# Mutating a nanobody against a Bacillaceae NAD(P)-binding protein

Target, an NAD(P)-binding protein from Bacillaceae: MARIPLMLDLNEKNIVIVGGGVVAQRRVYSLVESGAFITVISPEVSEGIYIMWKQGLLSWMKKYFEPEDIHDAFLVIAATNHTEVNQSIKQVVPADTLFNMVEDVEQGNIEFPGYFKRGKLSISVSTGGSSPILTSKIKRDLEKVYDWRYEEYVDFLYECRKLIKISSIDRNEKKELLNNLLSDEFLNEDKQEKALEYLKRRLER

Starting nanobody, numbered sequentially like the target: QVQLVESGGGLVQAGGSLRLSCAASGFTSDILFMAWYRQAPGKEREWVAAIFFSSSSTKYADSVKGRFTISRDNAKNTVYLQMNSLKPEDTAVYYCYVLTEDSYWGQGTQVTVSA

Folding the sequences together gives this model.
Amino acid sequence: MARIPLMLDLNEKNIVIVGGGVVAQRRVYSLVESGAFITVISPEVSEGIYIMWKQGLLSWMKKYFEPEDIHDAFLVIAATNHTEVNQSIKQVVPADTLFNMVEDVEQGNIEFPGYFKRGKLSISVSTGGSSPILTSKIKRDLEKVYDWRYEEYVDFLYECRKLIKISSIDRNEKKELLNNLLSDEFLNEDKQEKALEYLKRRLER
Amino acid sequence: QVQLVESGGGLVQAGGSLRLSCAASGFTSDILFMAWYRQAPGKEREWVAAIFFSSSSTKYADSVKGRFTISRDNAKNTVYLQMNSLKPEDTAVYYCYVLTEDSYWGQGTQVTVSA
Repeated sequence: MARIPLMLDLNEKNIVIVGGGVVAQRRVYSLVESGAFITVISPEVSEGIYIMWKQGLLSWMKKYFEPEDIHDAFLVIAATNHTEVNQSIKQVVPADTLFNMVEDVEQGNIEFPGYFKRGKLSISVSTGGSSPILTSKIKRDLEKVYDWRYEEYVDFLYECRKLIKISSIDRNEKKELLNNLLSDEFLNEDKQEKALEYLKRRLER
Repeated sequence: QVQLVESGGGLVQAGGSLRLSCAASGFTSDILFMAWYRQAPGKEREWVAAIFFSSSSTKYADSVKGRFTISRDNAKNTVYLQMNSLKPEDTAVYYCYVLTEDSYWGQGTQVTVSA
């Protein structure tokens, strides 16, 4: 099975999550700020899902799953505690619909990696189901290396790149300048500010 | 180590006020929201109020709208519940709740409103 990483724009897409427990809550948490229209289908929901529903972040259908519940879905997530229910969902999901079965990712056509962001920087980790523990460890290690400073740093790199790209300096000089901005000193906000000021003065001439 | 420290409970006469606080520490994942729940003797735990961290939006149960205000100290990851015009039916153990990818509960603080 060959899966490749994709960054999906889920804005205004219909996502159906079947299940209301801890497993479903974790999926809702990862999707709730995507701009998607999330529907949770379950007779009962966790406290977290309930409050997200009260806030208007998702729709809750307080019922058991029925095949017609997914006819407009872009993505269907089977997240119940009952294997037989998850299998029945799989049997009725259209072939072209994105489907994730949380208990067995090989029975769907999409998986959720370990994932974190620092603004424009995003990092995803997957071991292909070999070790969720290793996936979590690697993610945690990377969160320490690419910490909170990287949100502003990546914005700084974006701004510098814009200035350098439109400048009249030599192509090799552009490459060297961009590479120099990767020095650890530029994780410092004062150094970022000075570098931007320097680039504006030098390159706008 | 995740910790939730609640304070501010006590005994108060009907019509009075109390301010609860919940200090959250040790979280490594982003907090989506913090909330207050309460549980009266012999009743199910019920949601009271929530504050969402990214938007600062607040929501309230119908039974407390206009009387309770939830707020946040951004510098300290501390959430407050200002409870005004208290009624005997507000008597309960009040629990702090934090949602990241997982749910976390405080140990509760007793609020008693005498007639």

All structures and binding effects here are computed estimates that only experiments could confirm.

1. The starting nanobody, the first reference, receives Ser29Leu + Ser57Thr + Lys59Tyr + Ser103Ile. Ser29 grazes target Tyr29, Ser57 and Lys59 contact target Gln55, and Ser103 hydrogen-bonds to target Gln25. The variant is predicted to perform far worse than the reference. No reliable binding pose emerges. Lost polar contacts may contribute, but no single mutation can be blamed.

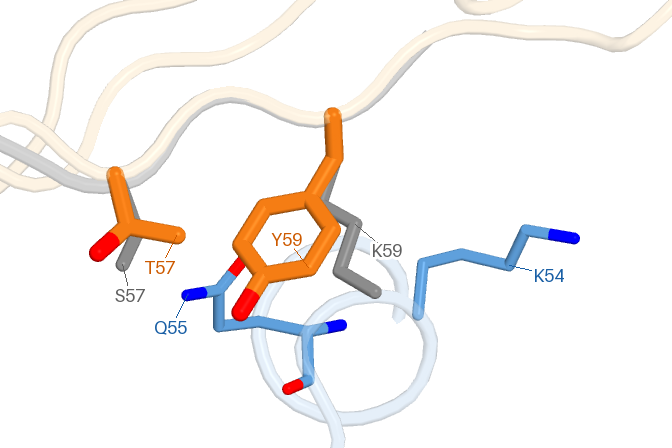
Lys59Tyr and Ser57Thr overlaid on the reference pose near target Lys54 and Gln55, with old side chains gray, new ones orange and target residues blue. These views use one predicted model apiece and draw its polar contacts as dashes; the discussion ignores those that don't recur across predictions.

2. Next comes Ser29Gln + Phe33Tyr + Tyr97Ala + Glu101Asp. Ser29 and Glu101 touch target Tyr29, Phe33 rests on target Ile51, and Tyr97 covers target Glu47, Gly48 and Ile51. Relative to the reference, this design probably binds far worse. Its placement is uncertain, and removing the Tyr97 ring is one plausible cause.

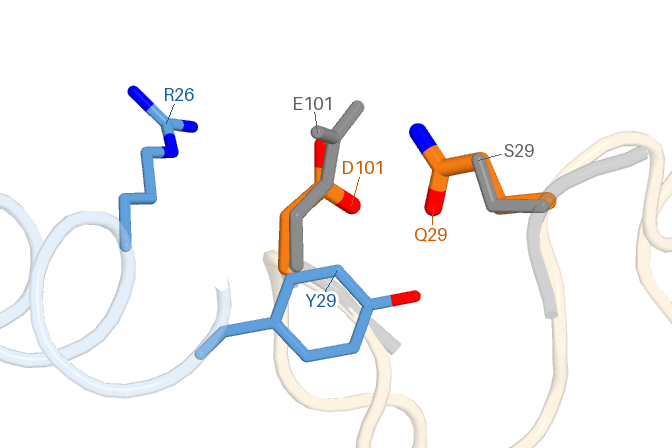
Glu101Asp and Ser29Gln overlaid on the reference pose near target Arg26 and Tyr29.

3. Thr100Ser removes a methyl group from a CDR3 residue that only brushes target Tyr29. It is expected to raise affinity greatly. Serine makes the same faint contact, while binder Tyr37 leaves target Ile51. These contacts do not explain the gain, though a smaller, unbranched residue may suit the loop. This design becomes the reference.

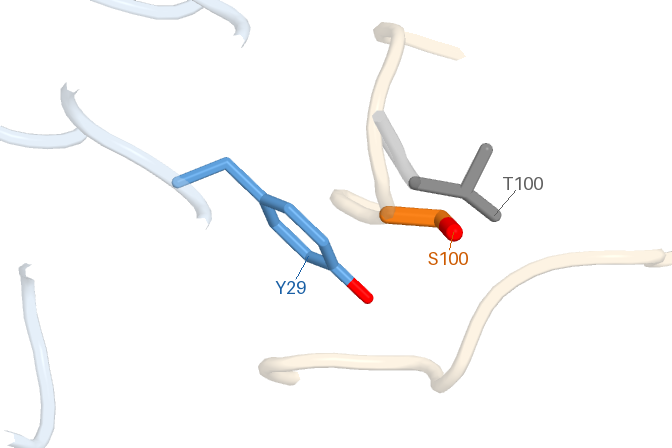
Thr100Ser beside target Tyr29.

4. Leu32Trp + Lys59His + Tyr97Phe + Leu99Phe alters residues that contact, respectively, target Val32 and Glu33, the Gln55 backbone, Ile51, and Met52. Given these mutations, the model expects greatly diminished binding. It finds no dependable pose, perhaps because large rings crowd the sites that the leucines filled.

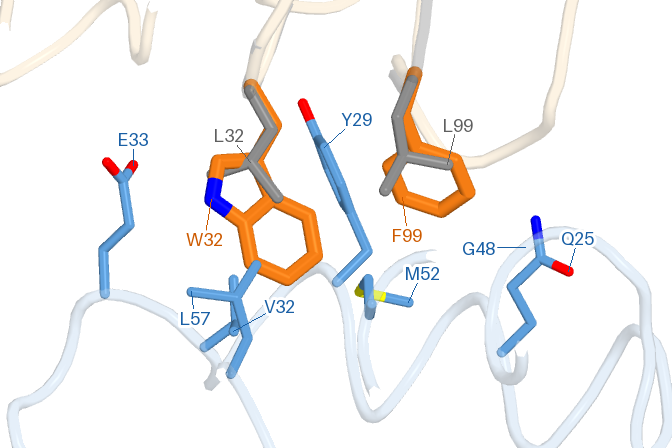
Leu32Trp and Leu99Phe overlaid on the reference pose among target Gln25, Tyr29, Val32, Glu33 and Met52.

5. Ser100Ile replaces the serine skimming target Tyr29 with a branched hydrophobic residue. When it is introduced, the predicted complex is much weaker. The nanobody has no well-defined placement, which suggests that this position tolerates bulk poorly.

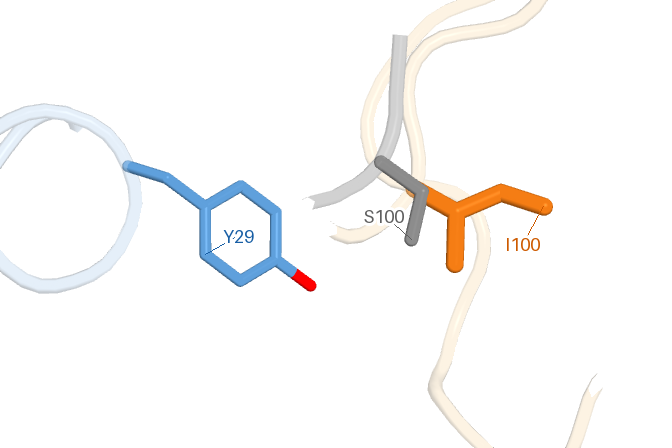
Ser100Ile overlaid on the reference pose beside target Tyr29.

6. In Asp30Pro + Phe53Tyr + Ser54Leu + Ser56Asn, Asp30 starts with a backbone hydrogen bond to target Tyr29, and Ser54 with a hydrogen bond to target Glu33. The other positions have no lasting contact. The combination makes for a worse predicted binder. Pro30 keeps the backbone bond, but Leu54 merely rests against Glu33, and binder Leu32 loses it. Replacing a hydroxyl with hydrocarbon beside a carboxylate may be costly.

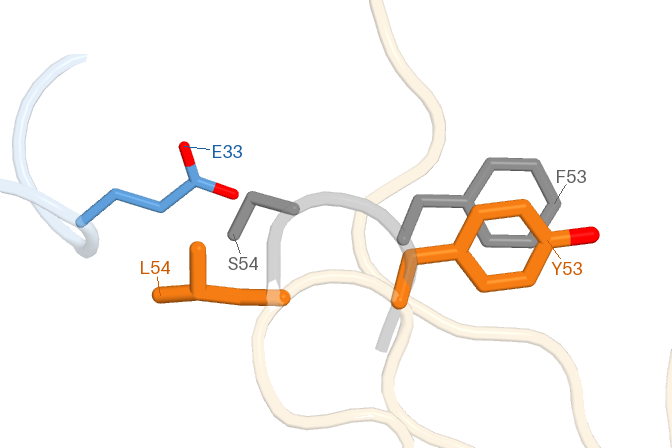
Ser54Leu and Phe53Tyr with target Glu33.

7. Asp30Tyr + Leu32Ile + Phe52His + Asp102Met changes residues touching, respectively, target Tyr29, Val32 and Glu33, Leu57, and Arg26, the last through a salt bridge. The variant is predicted to perform on par with the reference, which is kept. Tyr30 lies against target Tyr29 and Glu33, Ile32 against Tyr29 and Val32, His52 against Leu57, and Met102 against Val22. New packing may offset the lost salt bridge.

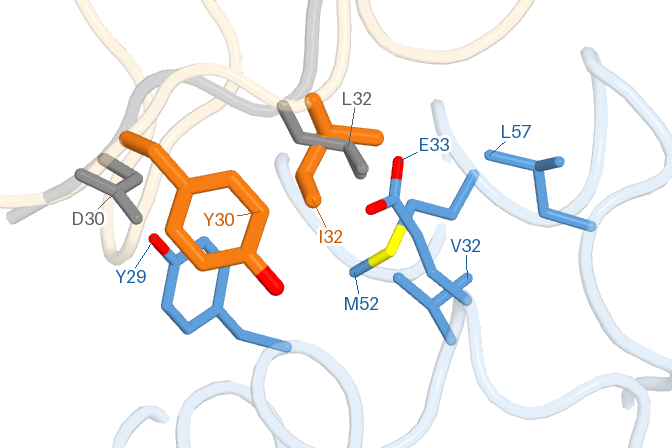
Leu32Ile and Asp30Tyr near target Tyr29, Val32 and Glu33.

8. Ser100Tyr puts an aromatic ring where serine grazes target Tyr29. Relative to the reference, it probably binds far worse. The ring gains no real contact. Since serine outperforms threonine, isoleucine and tyrosine, small size appears to matter here.

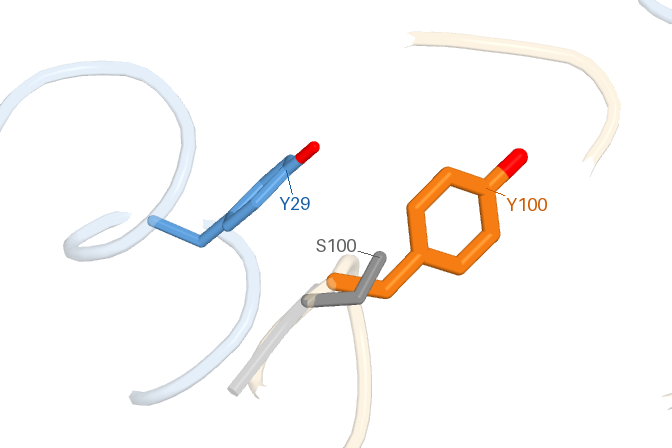
Ser100Tyr beside target Tyr29.

9. Asp30Arg reverses the charge of a CDR1 residue whose backbone bonds to target Tyr29. It is expected to raise affinity. Arg30 keeps that bond and forms a salt bridge with target Glu33, which aspartate would tend to repel. The pose also shifts, bringing binder Thr28 onto target Glu143 and taking binder Tyr97 off target Ile51. Charge complementarity is the likely benefit, and this design becomes the reference.

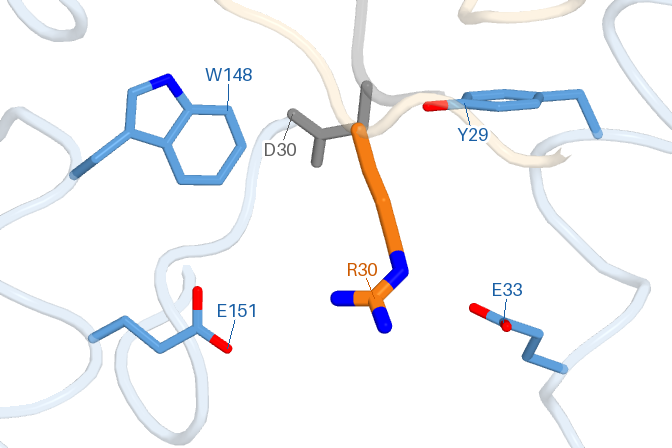
Asp30Arg among target Tyr29, Glu33, Trp148 and Glu151.

10. Thr28Leu replaces a residue that hydrogen-bonds to target Glu143 and, through its backbone, to target Arg118. Given this mutation, the model expects diminished binding. Leu28 holds no stable contact, so in this setting the polar bonds seem to be lost without compensation.

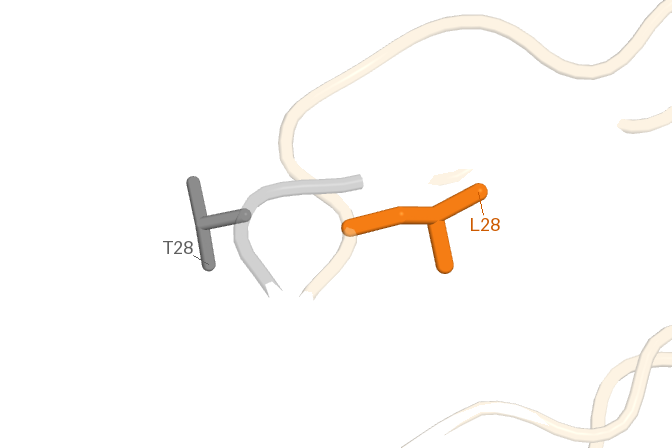
Thr28Leu with the earlier binder overlaid on the new pose and no target residue close enough to draw.

11. Thr58Ala trims a CDR2 residue with no persistent target contact. When it is introduced, the predicted complex is essentially no different. Alanine also stays clear of the target, which probably explains the tolerance. The reference is retained.

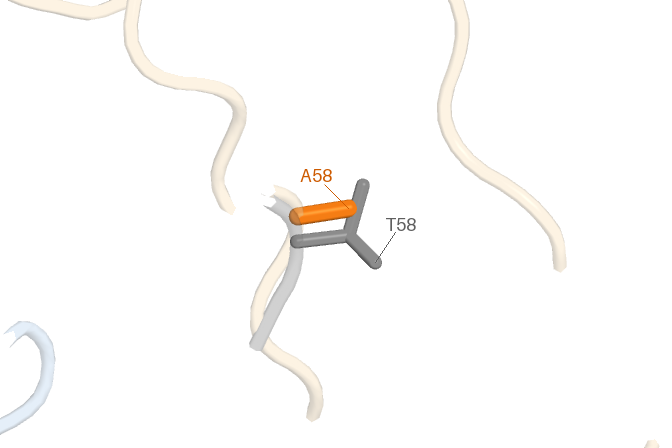
Thr58Ala, with no target residue close enough to draw.

12. Arg30Phe replaces the residue that bonds to target Tyr29 and pairs with target Glu33. It makes for a far worse predicted binder. No trustworthy pose is found, plausibly because phenylalanine offers the carboxylate neither a charge nor a hydrogen-bond donor.

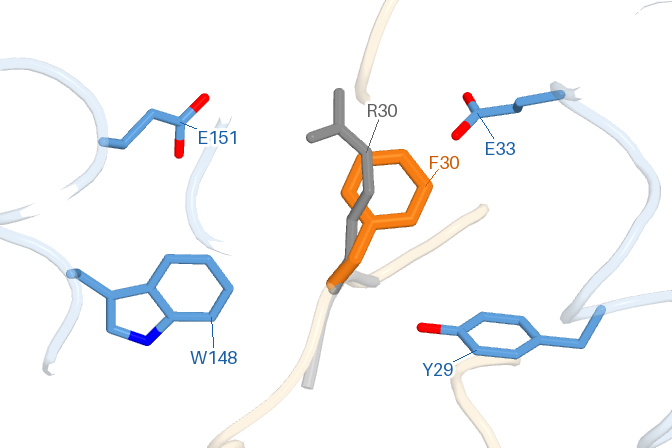
Arg30Phe overlaid on the reference pose near target Tyr29, Glu33, Trp148 and Glu151.

13. Thr28Leu + Phe33Leu + Phe52Leu + Thr58Ala joins earlier mutations with changes to two rings. Thr28 bonds to target Arg118 and Glu143, Phe33 covers target Gly48 and Ile51, Phe52 covers target Ile51, Gln55 and Leu57, and Thr58 is free. The variant is predicted to perform better than the reference and replaces it. Leu28 now keeps the backbone bond to Arg118 and nestles against target Glu143 and Lys144. Leu33 retains Ile51, Leu52 retains Leu57, and binder Ala50 gains a backbone bond to Gln55. Because Thr28Leu alone is unfavorable and Thr58Ala neutral, the smaller residues at 33 and 52 may allow a fit that accommodates Leu28.

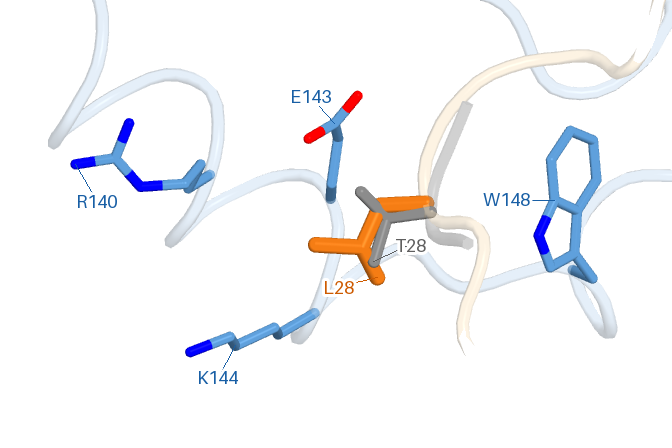
Thr28Leu near target Arg140, Glu143, Lys144 and Trp148.

14. Arg30Tyr changes a residue that packs and hydrogen-bonds against target Tyr29 and forms a salt bridge with target Glu33. Relative to the reference, it probably binds about the same. Tyr30 keeps the backbone bond to Tyr29, hydrogen-bonds to Glu33 and leans on target Trp148. Its hydroxyl, which phenylalanine lacks, may stand in for the charge. Arg30 is kept.

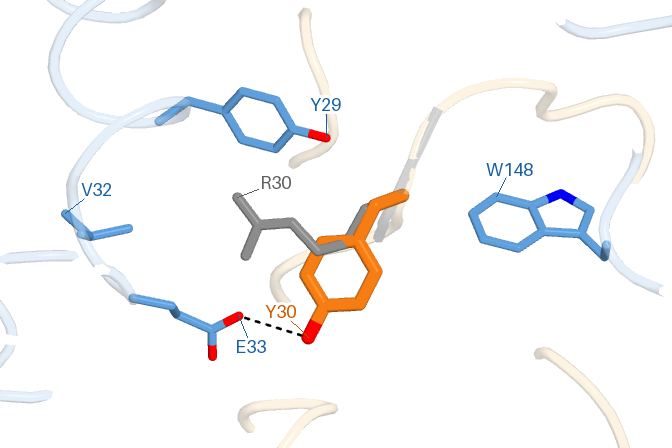
Arg30Tyr among target Tyr29, Val32, Glu33 and Trp148.

15. In Leu28Ile + Leu33Phe + Ser54Arg + Ser56Gly, Leu28 starts against target Arg118, Glu143 and Lys144, Leu33 against target Ile51, and Ser54 against target Glu33, while Ser56 is free. The set is expected to lower affinity. Ile28 disengages, and binder Phe27 moves onto Glu143 and Lys144, losing its backbone bond to target Trp148. Phe33 adds target Gly48, and Arg54 trades Glu33 for a salt bridge with target Glu151. The CDR1 rearrangement may outweigh these gains.

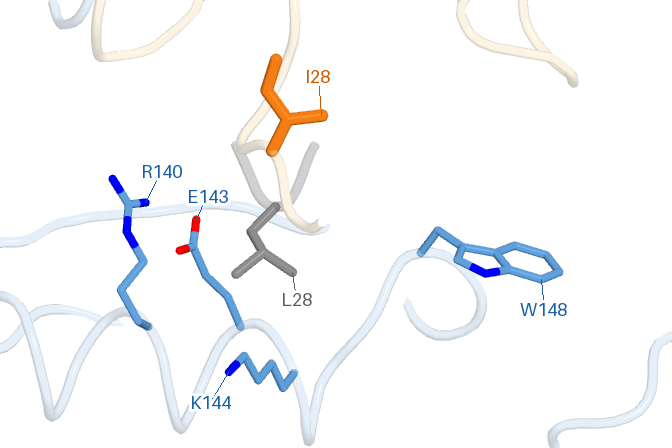
Leu28Ile near target Arg140, Glu143, Lys144 and Trp148.

16. Leu28Thr + Arg30Asp + Leu33Phe + Ala58Thr restores starting residues. Leu28 contacts target Arg118, Glu143 and Lys144, Arg30 target Tyr29 and Glu33, and Leu33 target Ile51, while Ala58 is free. Given these mutations, the model expects diminished binding. Thr28 only brushes Arg118 and Asp30 keeps just its backbone bond, although Phe33 adds target Met52. The lost salt bridge probably contributes, in line with design 9.

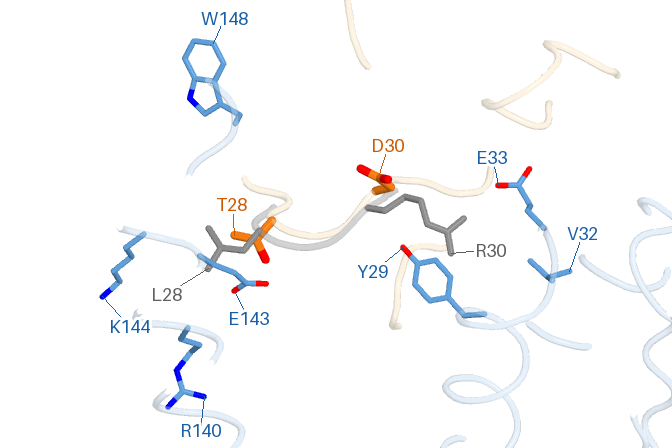
Arg30Asp and Leu28Thr near target Tyr29, Glu33, Glu143 and Lys144.

17. Glu101Gly removes a side chain that lies on target Tyr29 and forms a salt bridge with target Lys139. When it is introduced, the predicted complex is about as tight as before. Gly101 makes a backbone hydrogen bond to target Gln25, which may compensate. The reference stands.

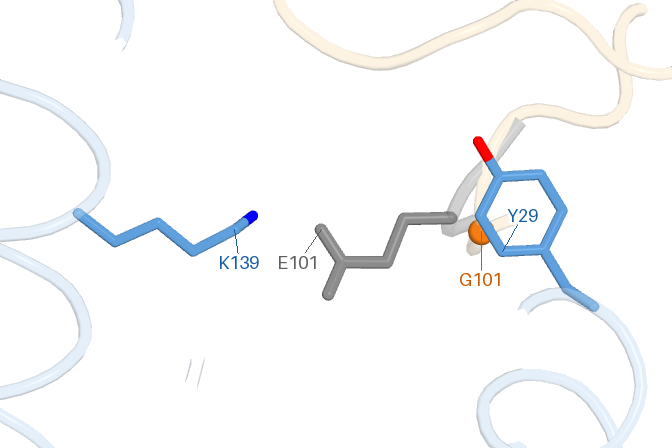
Glu101Gly near target Tyr29 and Lys139.

18. Ser57Arg lengthens a residue in faint contact with target Gln55. It makes for an essentially unchanged predicted binder and is not adopted. Arg57 hydrogen-bonds to the Gln55 backbone, but such a bond may barely repay the cost of ordering a flexible side chain.

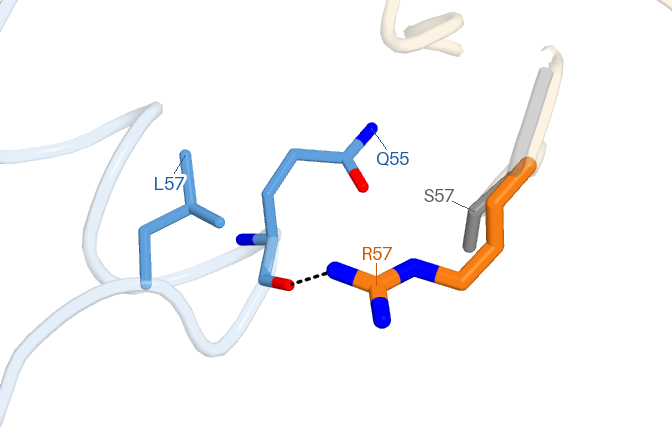
Ser57Arg near target Gln55 and Leu57.

The best overall is design 13, which carries Thr28Leu + Asp30Arg + Phe33Leu + Phe52Leu + Thr58Ala + Thr100Ser and is predicted to bind far better than the starting nanobody.

Final sequence: QVQLVESGGGLVQAGGSLRLSCAASGFLSRILLMAWYRQAPGKEREWVAAILFSSSSAKYADSVKGRFTISRDNAKNTVYLQMNSLKPEDTAVYYCYVLSEDSYWGQGTQVTVSA

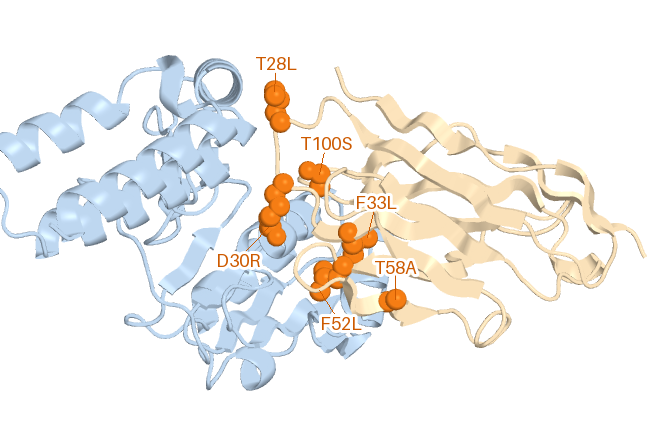
The final complex, with the target pale blue, the binder pale orange and side chains that differ from the start as orange spheres.

The predictions favor a binder that covers the target's hydrophobic patch of Tyr29, Val32, Ile51, Met52 and Leu57, here with leucines at binder positions 32, 33, 52 and 99, supported by Trp47. Leu28 suits target Glu143 and Lys144, but is favored only alongside its accompanying mutations. The clearest single-residue preferences are a small serine at 100 and, at 30, an arginine or tyrosine able to bond to target Glu33.

Around this core, binder Ser54 bonds to target Glu33, Ser103 to Gln25, Tyr37 to Glu47 and Tyr97 to the Gly48 backbone, while Asp102 pairs with Arg26, though none is tested alone. Binder positions 57, 58 and 101 tolerate the single mutations tried. The predictions argue against bulk at 100 and against aspartate or phenylalanine at 30, and, less certainly, against large rings at 32 and 99 or removing the ring at 97.